# An antibody Fv against a DUF721 protein

An arginine on a helix of the target, a DUF721 domain-containing protein from Elusimicrobiota, offered positive charge beside a stretch of hydrophobic surface. All structures and binding changes here came from computer modelling, with nothing measured at the bench.

Target: MKFGQNPKKQWRSSQELDSRFNPLHSRLNQLMILNHVWNRLVGNKSQFWVLKAVKEDTLYVKVKQAVARNELVGYRNQLIAELNKHFETPWIHKIEIQ

Starting Fv: VH: QVQLQESGAEVMKPGASVKISCKATGYTGGFYLHEWVKQRPGHGLEWIGEITPILQKAYYNEKFKGKATFTADTSSNTAYMQLSSLTSEDSAVYYCARLLATNQYWGQGTTLTVSS VL: DIELTQSPATLSVTPGDSVSLSCRASQSPFPLIHWYQQKSHESPRLLIKYATQKVSGIPSRFSGSGSGTDFTLSINSVETEDFGMYFCQQIFFPVYTFGGGTKLEIK

Backbone model:
């Protein structure tokens, strides 16, 4: 799934109960949590380390500048460890830089 | 276990500055952030801002820009908050915390009293 | 900024009663909202994270529910150690606002 910009929802019905029976709704909540945690951990670097997608266990990050790429490579394992602390089961095992 | 130990209570005069420290012990993480929270009786809890020490990047609640300044020393695992130009409105308990984690850790709180 | 309004301001109950504490947001922070307990002279303690997720070690009598702009902390069969202050906090958009709190006190 790709990260969207607008977390606005159309409805706020009993979506928590729906997430137990609809994996897509639960996955969307997990992506919102992941996006929040990423942006707070990396601060203003989220402008240069742009979340693009999660596929299976891999987080895809677009990096626009070579200096920013080298910096992200250095923090990759630390970021994976901190991100997984927010999920009951470790979910993200790789960060792929595009 | 992670523990956050804040510096002791302070009594200050109006116009002074104070620097509150927050030393983290008992952890092995590297990439994290510290948050600062103000609590006054009758005003509840206010988020002041946060710093990511490994990046040396701070983000402030606009209400506290010019009042609070965050720094961090990664070699000693200590974060600092300086409050400038103190007034009676700054009298409060100040918490440092690591809130963006599976387990949250709070300092014991630093009581600041600003009296004329 | 997202404003959080907690109600009631004070809730007086007898141990064994079941209660619901309300937190309403000026715009939806869902699911990025937390619930805290604070006892006298203590730091806040996280009870519920991300609207509904009970934190490890928190008694099963605590639960969080809600979506959109309306959120509820439920305490099923209040115990004497549960008296104190309860705060909600939104972490969707900075400033990461706290509600004004609900005081849970013995009747």
């Amino acid at each position: 799934m790709k990260f969207g910009q607008n977390p606005k929802k159309q409805w706020r019905s009993s979506q928590e109960l729906d997430s137990r029976f609809n994996p897509l709704h639960s996955r969307l909540n997990q992506l919102m949590i992941l996006n929040h945690v990423w942006n707070r951990l990396v601060g203003n670097k989220s402008q240069f380390w742009v979340l693009k997608a999660v596929k299976e266990d891999t987080l895809y990050v677009k990096v626009k500048q070579a200096v920013a790429r080298n910096e992200l490579v250095g923090y990759r394992n630390q970021l994976i460890a901190e991100l997984n602390k927010h999920f009951e089961t470790p979910w993200i095992h790789k960060i792929e830089i595009q | 276990q992670v523990q956050l130990q804040e510096s002791g209570a302070e009594v200050m005069k109006p116009g002074a500055s104070v620097k509150i420290s927050c030393k983290a012990t008992g952890y092995t993480g590297g990439f994290y952030l510290h948050e600062w929270v103000k609590q006054r009786p009758g005003h509840g809890l206010e988020w002041i801002g946060e710093i990511t020490p490994i990046l040396q990047k701070a983000y402030y609640n606009e209400k506290f820009k010019g009042k609070a300044t965050f720094t961090a020393d990664t070699s000693s695992n200590t974060a600092y908050m300086q409050l400038s130009s103190l007034t009676s409105e700054d009298s409060a308990v100040y918490y440092c915390a690591r809130l963006l984690a599976t387990n949250q850790y709070w300092g014991q709180g630093t009581t600041l009293t600003v009296s004329s | 900024d997202i404003e959080l309004t907690q109600s009631p301001a004070t809730l007086s109950v007898t141990p064994g009663d079941s209660v619901s504490l309300s937190c309403r947001a000026s715009q939806s922070p869902f699911p990025l909202i937390h619930w805290y307990q604070q006892k006298s002279h203590e730091s806040p303690r996280l009870l519920i994270k991300y609207a509904t997720q009970k934190v490890s070690g928190i008694p099963s009598r605590f639960s969080g529910s809600g979506s959109g702009t309306d959120f509820t902390l439920s305490i099923n069969s209040v115990e004497t150690e549960d008296f104190g202050m309860y705060f909600c906090q939104q972490i969707f958009f900075p400033v990461y606002t706290f509600g004004g709190g609900t005081k849970l006190e013995i009747k």

Numbering is sequential along each chain. Substitutions and residues labelled heavy-chain or light-chain are the antibody's; other residues are the target's. Initially that arginine, R40, formed salt bridges with heavy-chain E35 and E50. Each trial was compared with the parent sequence, the best design so far.

## The hydrophobic surface from L41 to Y75

Once heavy-chain I54S/A101G was in the sequence, predicted affinity was lower. The isoleucine had rested against Y75, and the alanine had grazed H86. Both replacements removed nonpolar surface, but the variant could not be placed reliably, leaving the cause uncertain.

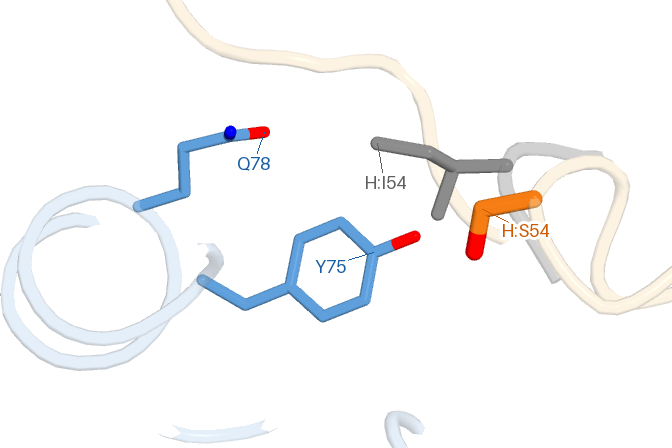
Heavy-chain I54S overlaid on the earlier pose near Y75 and Q78, with the old side chain gray, the new one orange and target residues blue. Only one of the repeated predictions is pictured each time, with dashes for its possible hydrogen bonds; the text counts only contacts that most of the models share.

For heavy-chain F31Y/L100Q, predicted binding suffered badly. The phenylalanine had nestled among L41, Y75, Q78 and L79, and the leucine against V37, R40, L41 and H86. Polar groups may have been costly to bury there, though again no dependable pose emerged.

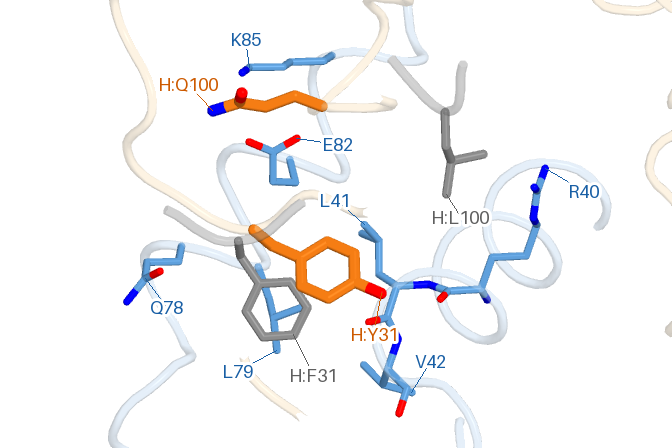
Heavy-chain F31Y/L100Q overlaid on the earlier pose near R40, L41, Q78 and L79.

## The N29 helix and the heavy-chain loops

Light-chain P31I made predicted binding stronger and was carried forward. Proline had touched N29 and M32; isoleucine touched N29 and I33, while light-chain F30 and L32 settled against M32. The branched side chain probably fitted this hydrophobic helix face better, outweighing a lost hydrogen bond from light-chain Y50 to H86.

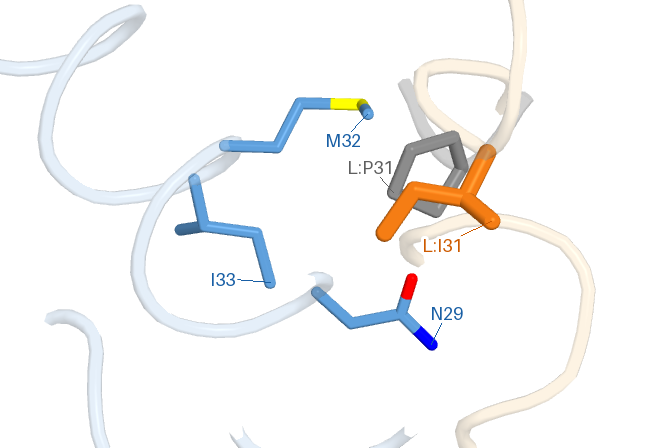
Light-chain P31I beside N29, M32 and I33.

My read on heavy-chain F31H with light-chain Y96W was a large loss in predicted affinity. Tryptophan lay against R40 as tyrosine had, but histidine kept only Q78, giving up L41, V42, Y75 and L79. The smaller, polar ring seemed poorly suited to that pocket, although the salt bridge from heavy-chain E35 to R40 also broke.

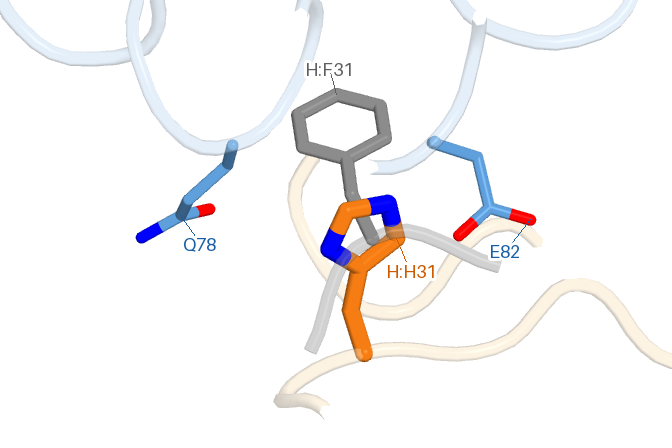
Heavy-chain F31H near Q78 and E82, with the old binder overlaid on the new pose.

When heavy-chain G29S and light-chain F30L were made, modelled recognition deteriorated. Serine brushed E82 and K85, where glycine had no stable contact, and leucine met M32 as phenylalanine had. The contacts did not explain the decline.

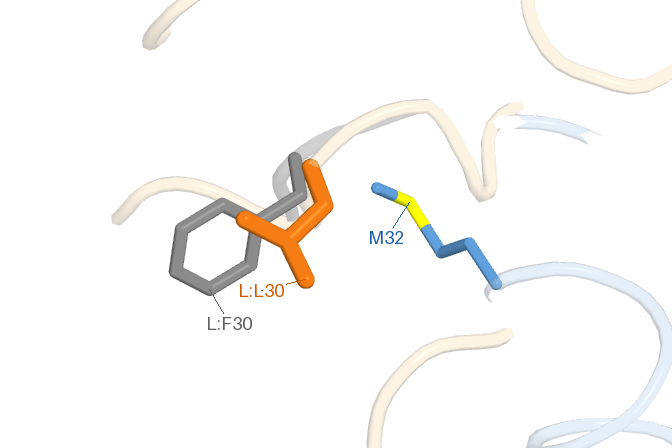
Light-chain F30L beside M32, with the old binder overlaid on the new pose.

With heavy-chain L55F/L100G in place, predicted affinity was far lower. Phenylalanine kept V42 and K45 but traded Y75 for W49. Glycine surrendered the leucine's contacts with V37, R40, L41 and H86. The pose moved, and heavy-chain T52 lost its hydrogen bond to the L41 backbone; either substitution could have been responsible.

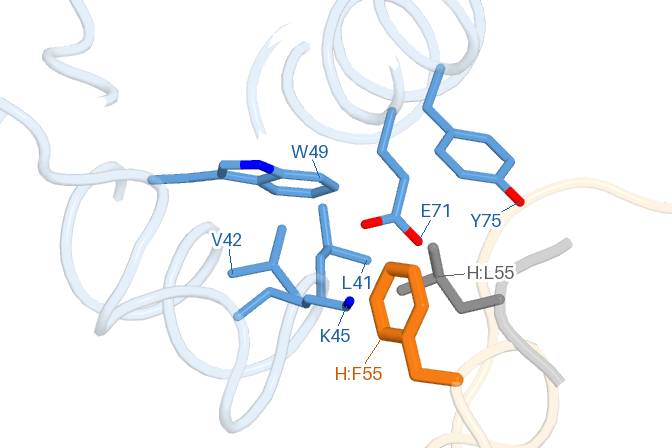
Heavy-chain L55F among V42, K45, W49 and Y75.

## Around R40, Y75 and K85

As for heavy-chain K57D with light-chain I91D, predicted binding improved, and both entered the parent sequence. Where lysine had skimmed N44, heavy-chain D57 hydrogen-bonded to its backbone. Light-chain D91 kept the isoleucine's contacts with H36, adding another hydrogen bond there and a salt bridge to R40. Acidic groups plausibly suited this basic region, though their separate contributions were unresolved.

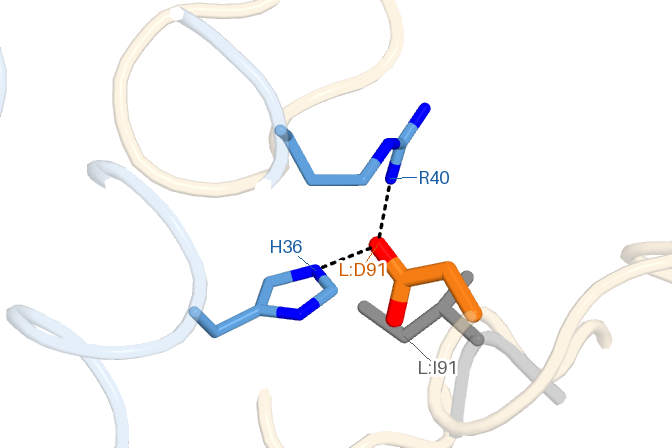
Light-chain I91D beside H36 and R40, with the old binder overlaid on the new pose.

Heavy-chain G29D/Y32H made little difference to predicted binding, and the parent sequence stood. The old residues had only grazed the target, glycine at K85 and tyrosine at L41 and E82. Neither replacement made lasting contact, suggesting little was at stake.

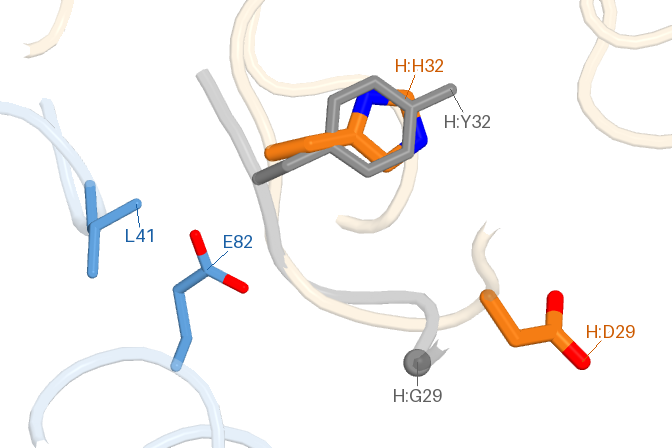
Heavy-chain G29D/Y32H near L41 and E82.

I read heavy-chain I54F with light-chain D91V as no real change in predicted affinity, and neither was kept. In a shifted pose, phenylalanine extended the isoleucine's Y75 contact to Q78 and L79, while valine gave up the R40 salt bridge and a hydrogen bond to H36. A gain and a loss may have cancelled.

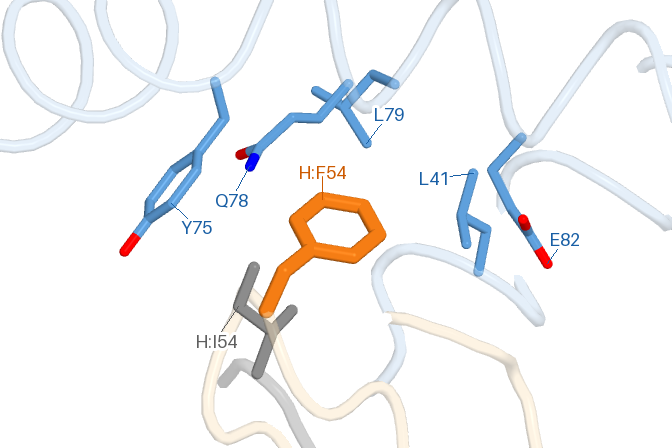
Heavy-chain I54F beside Y75, Q78 and L79.

When heavy-chain L99W/L100G was introduced, modelled recognition improved, and the pair was carried forward. Tryptophan leaned against H86 and made a backbone hydrogen bond with K85, where leucine had no persistent contact. Glycine abandoned its predecessor's packing, but the pose shifted and heavy-chain L33 reached L41. Glycine had earlier accompanied a large loss, so its value probably depended on context, perhaps by making room for tryptophan.

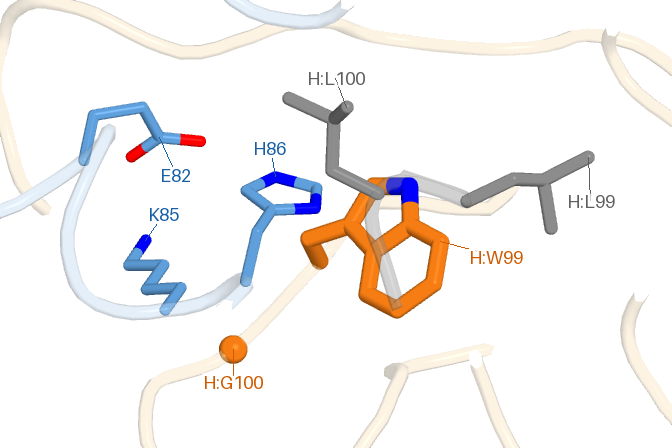
Heavy-chain L99W/L100G near E82, K85 and H86, with the old binder overlaid on the new pose.

## The M32 edge and the L41 backbone

Once heavy-chain G29S and light-chain F30L were in this newer parent sequence, predicted affinity was lower. Serine skimmed Q78 and E82, glycine only Q78, and leucine retained M32. Heavy-chain D57 slipped from G43 and light-chain D91 lost packing against H36, but no clear local cause appeared.

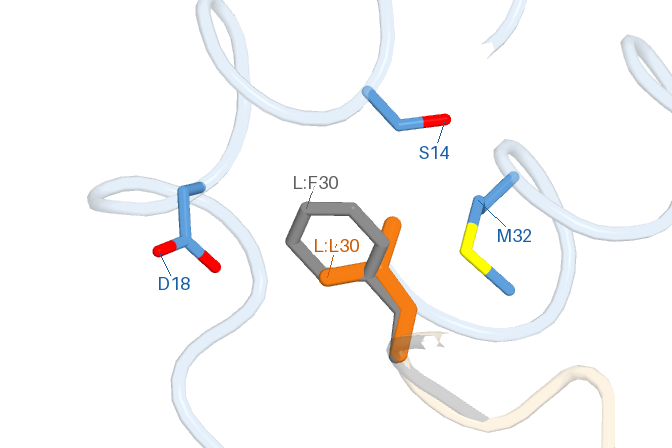
Light-chain F30L with S14, D18 and M32, the old binder overlaid on the new pose.

With heavy-chain T52N alone, predicted binding suffered severely. Asparagine preserved the hydrogen bond to the L41 backbone but lost threonine's close fit against that residue. The position apparently needed a compact side chain with some nonpolar surface as well as a donor.

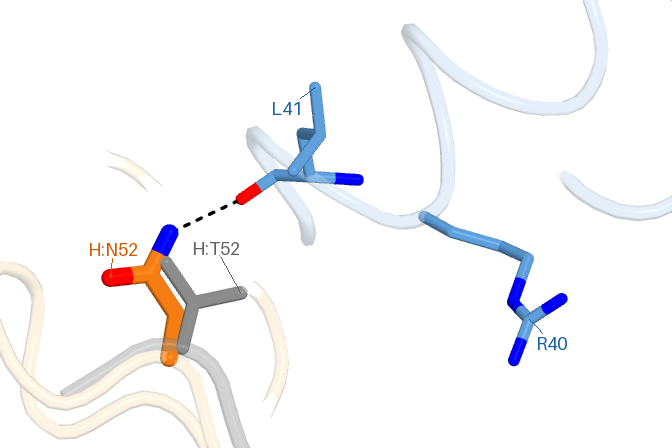
Heavy-chain T52N beside R40 and L41.

## Contacts along the Y75 and H86 side

Heavy-chain I54A/W99F made predicted binding much weaker. Alanine hardly reached Y75, and phenylalanine only brushed H86, without the tryptophan's backbone hydrogen bond to K85. Both smaller side chains probably left space unfilled.

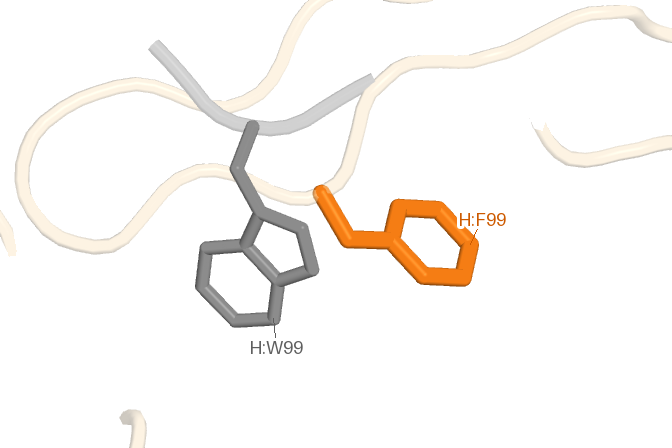
Heavy-chain W99F, with the old binder overlaid on the new pose and no target residue close enough to draw.

My read on heavy-chain G30L with light-chain I31V was a loss in predicted affinity. Leucine kept glycine's backbone hydrogen bond to Q78 and added packing there. Valine retained N29 and I33 but lost M32, while heavy-chain L33 left L41. Shorter reach or reduced loop flexibility might have been the cost.

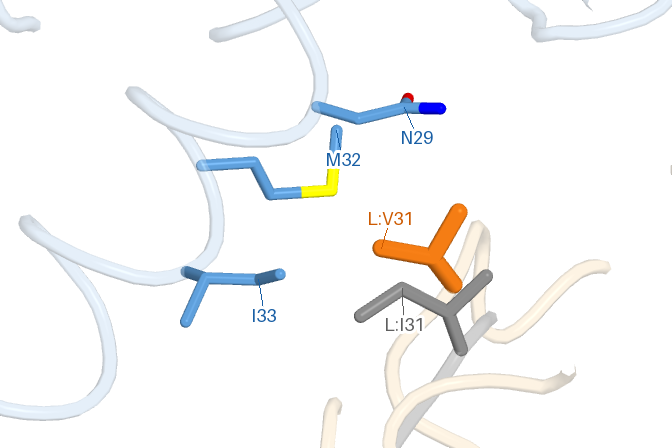
Light-chain I31V beside N29, M32 and I33.

When heavy-chain I54Q was made, modelled recognition deteriorated. Glutamine only grazed Y75, against which isoleucine had sat closely. This lone substitution supported the inference that the aromatic ring preferred a substantial hydrophobic partner.

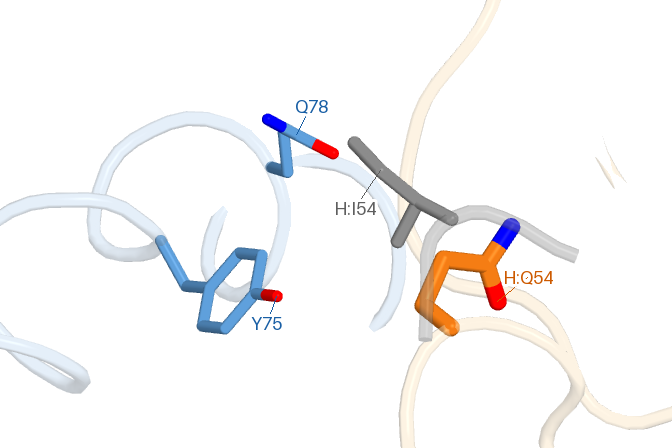
Heavy-chain I54Q near Y75 and Q78.

## The flanks at W49, E88 and M32

With heavy-chain L55F and light-chain Q53E in the sequence, predicted affinity was far lower. Phenylalanine added W49 and Y75 to the leucine's V42 and K45 contacts, but the pose shifted and the heavy-chain E35 salt bridge to R40 broke. Glutamate lost glutamine's contact with E88, possibly through charge repulsion. Both trials containing heavy-chain L55F moved the pose, hinting that the ring was too bulky.

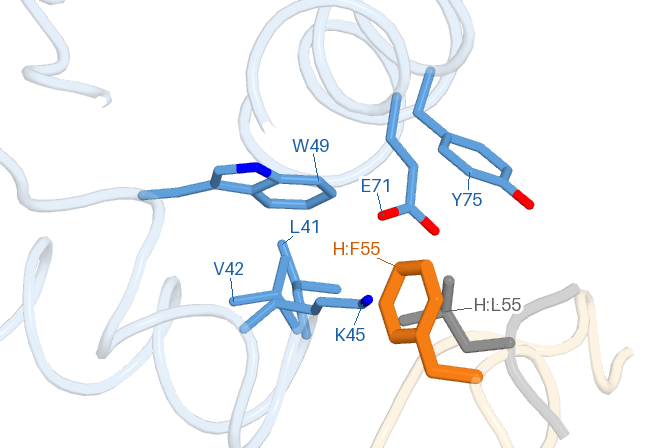
Heavy-chain L55F among V42, K45, W49 and Y75.

In the case of heavy-chain G100A with light-chain F30S, predicted binding suffered greatly. Alanine lost glycine's light touch on K85, and neighbouring heavy-chain W99 lost its hydrogen bond there. Serine still met M32, but light-chain I31 no longer did. The methyl group may have disturbed the loop, or serine may have covered the methionine poorly.

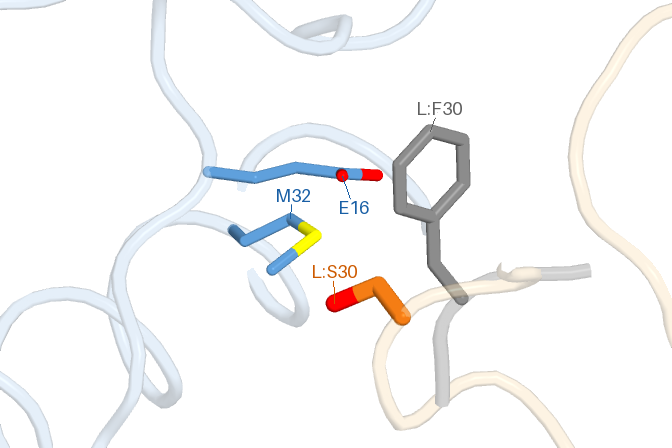
Light-chain F30S with E16 and M32.

## What the target asked of a binder

The best design combined heavy-chain K57D/L99W/L100G with light-chain P31I/I91D and was predicted to bind far better than the start, with a confidently modelled interface.

Final Fv: VH: QVQLQESGAEVMKPGASVKISCKATGYTGGFYLHEWVKQRPGHGLEWIGEITPILQDAYYNEKFKGKATFTADTSSNTAYMQLSSLTSEDSAVYYCARWGATNQYWGQGTTLTVSS VL: DIELTQSPATLSVTPGDSVSLSCRASQSPFILIHWYQQKSHESPRLLIKYATQKVSGIPSRFSGSGSGTDFTLSINSVETEDFGMYFCQQDFFPVYTFGGGTKLEIK

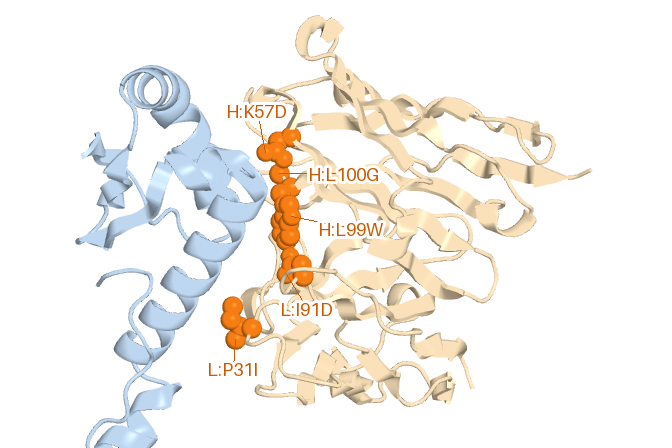
The final complex, with the target pale blue, the binder pale orange and side chains differing from the start as orange spheres.

The predictions favored acidic partners around R40, supplied by heavy-chain E35 and E50 and light-chain D91, with heavy-chain D57 at the N44 backbone. Along L41, V42, Y75 and L79, they favored phenylalanine at heavy-chain 31, threonine at 52, a sizeable hydrophobe at 54 and leucine at 55. Near K85 and H86, heavy-chain W99 and G100 were favored together, while M32 and I33 suited the hydrophobic pair of light-chain F30 and I31.

The predictions argued against asparagine at heavy-chain 52 and glutamine at 54. On the weaker evidence of paired substitutions, they also discouraged polar rings at heavy-chain 31, extra bulk at 55, and smaller side chains at heavy-chain 54 and 99 or light-chain 30 and 31.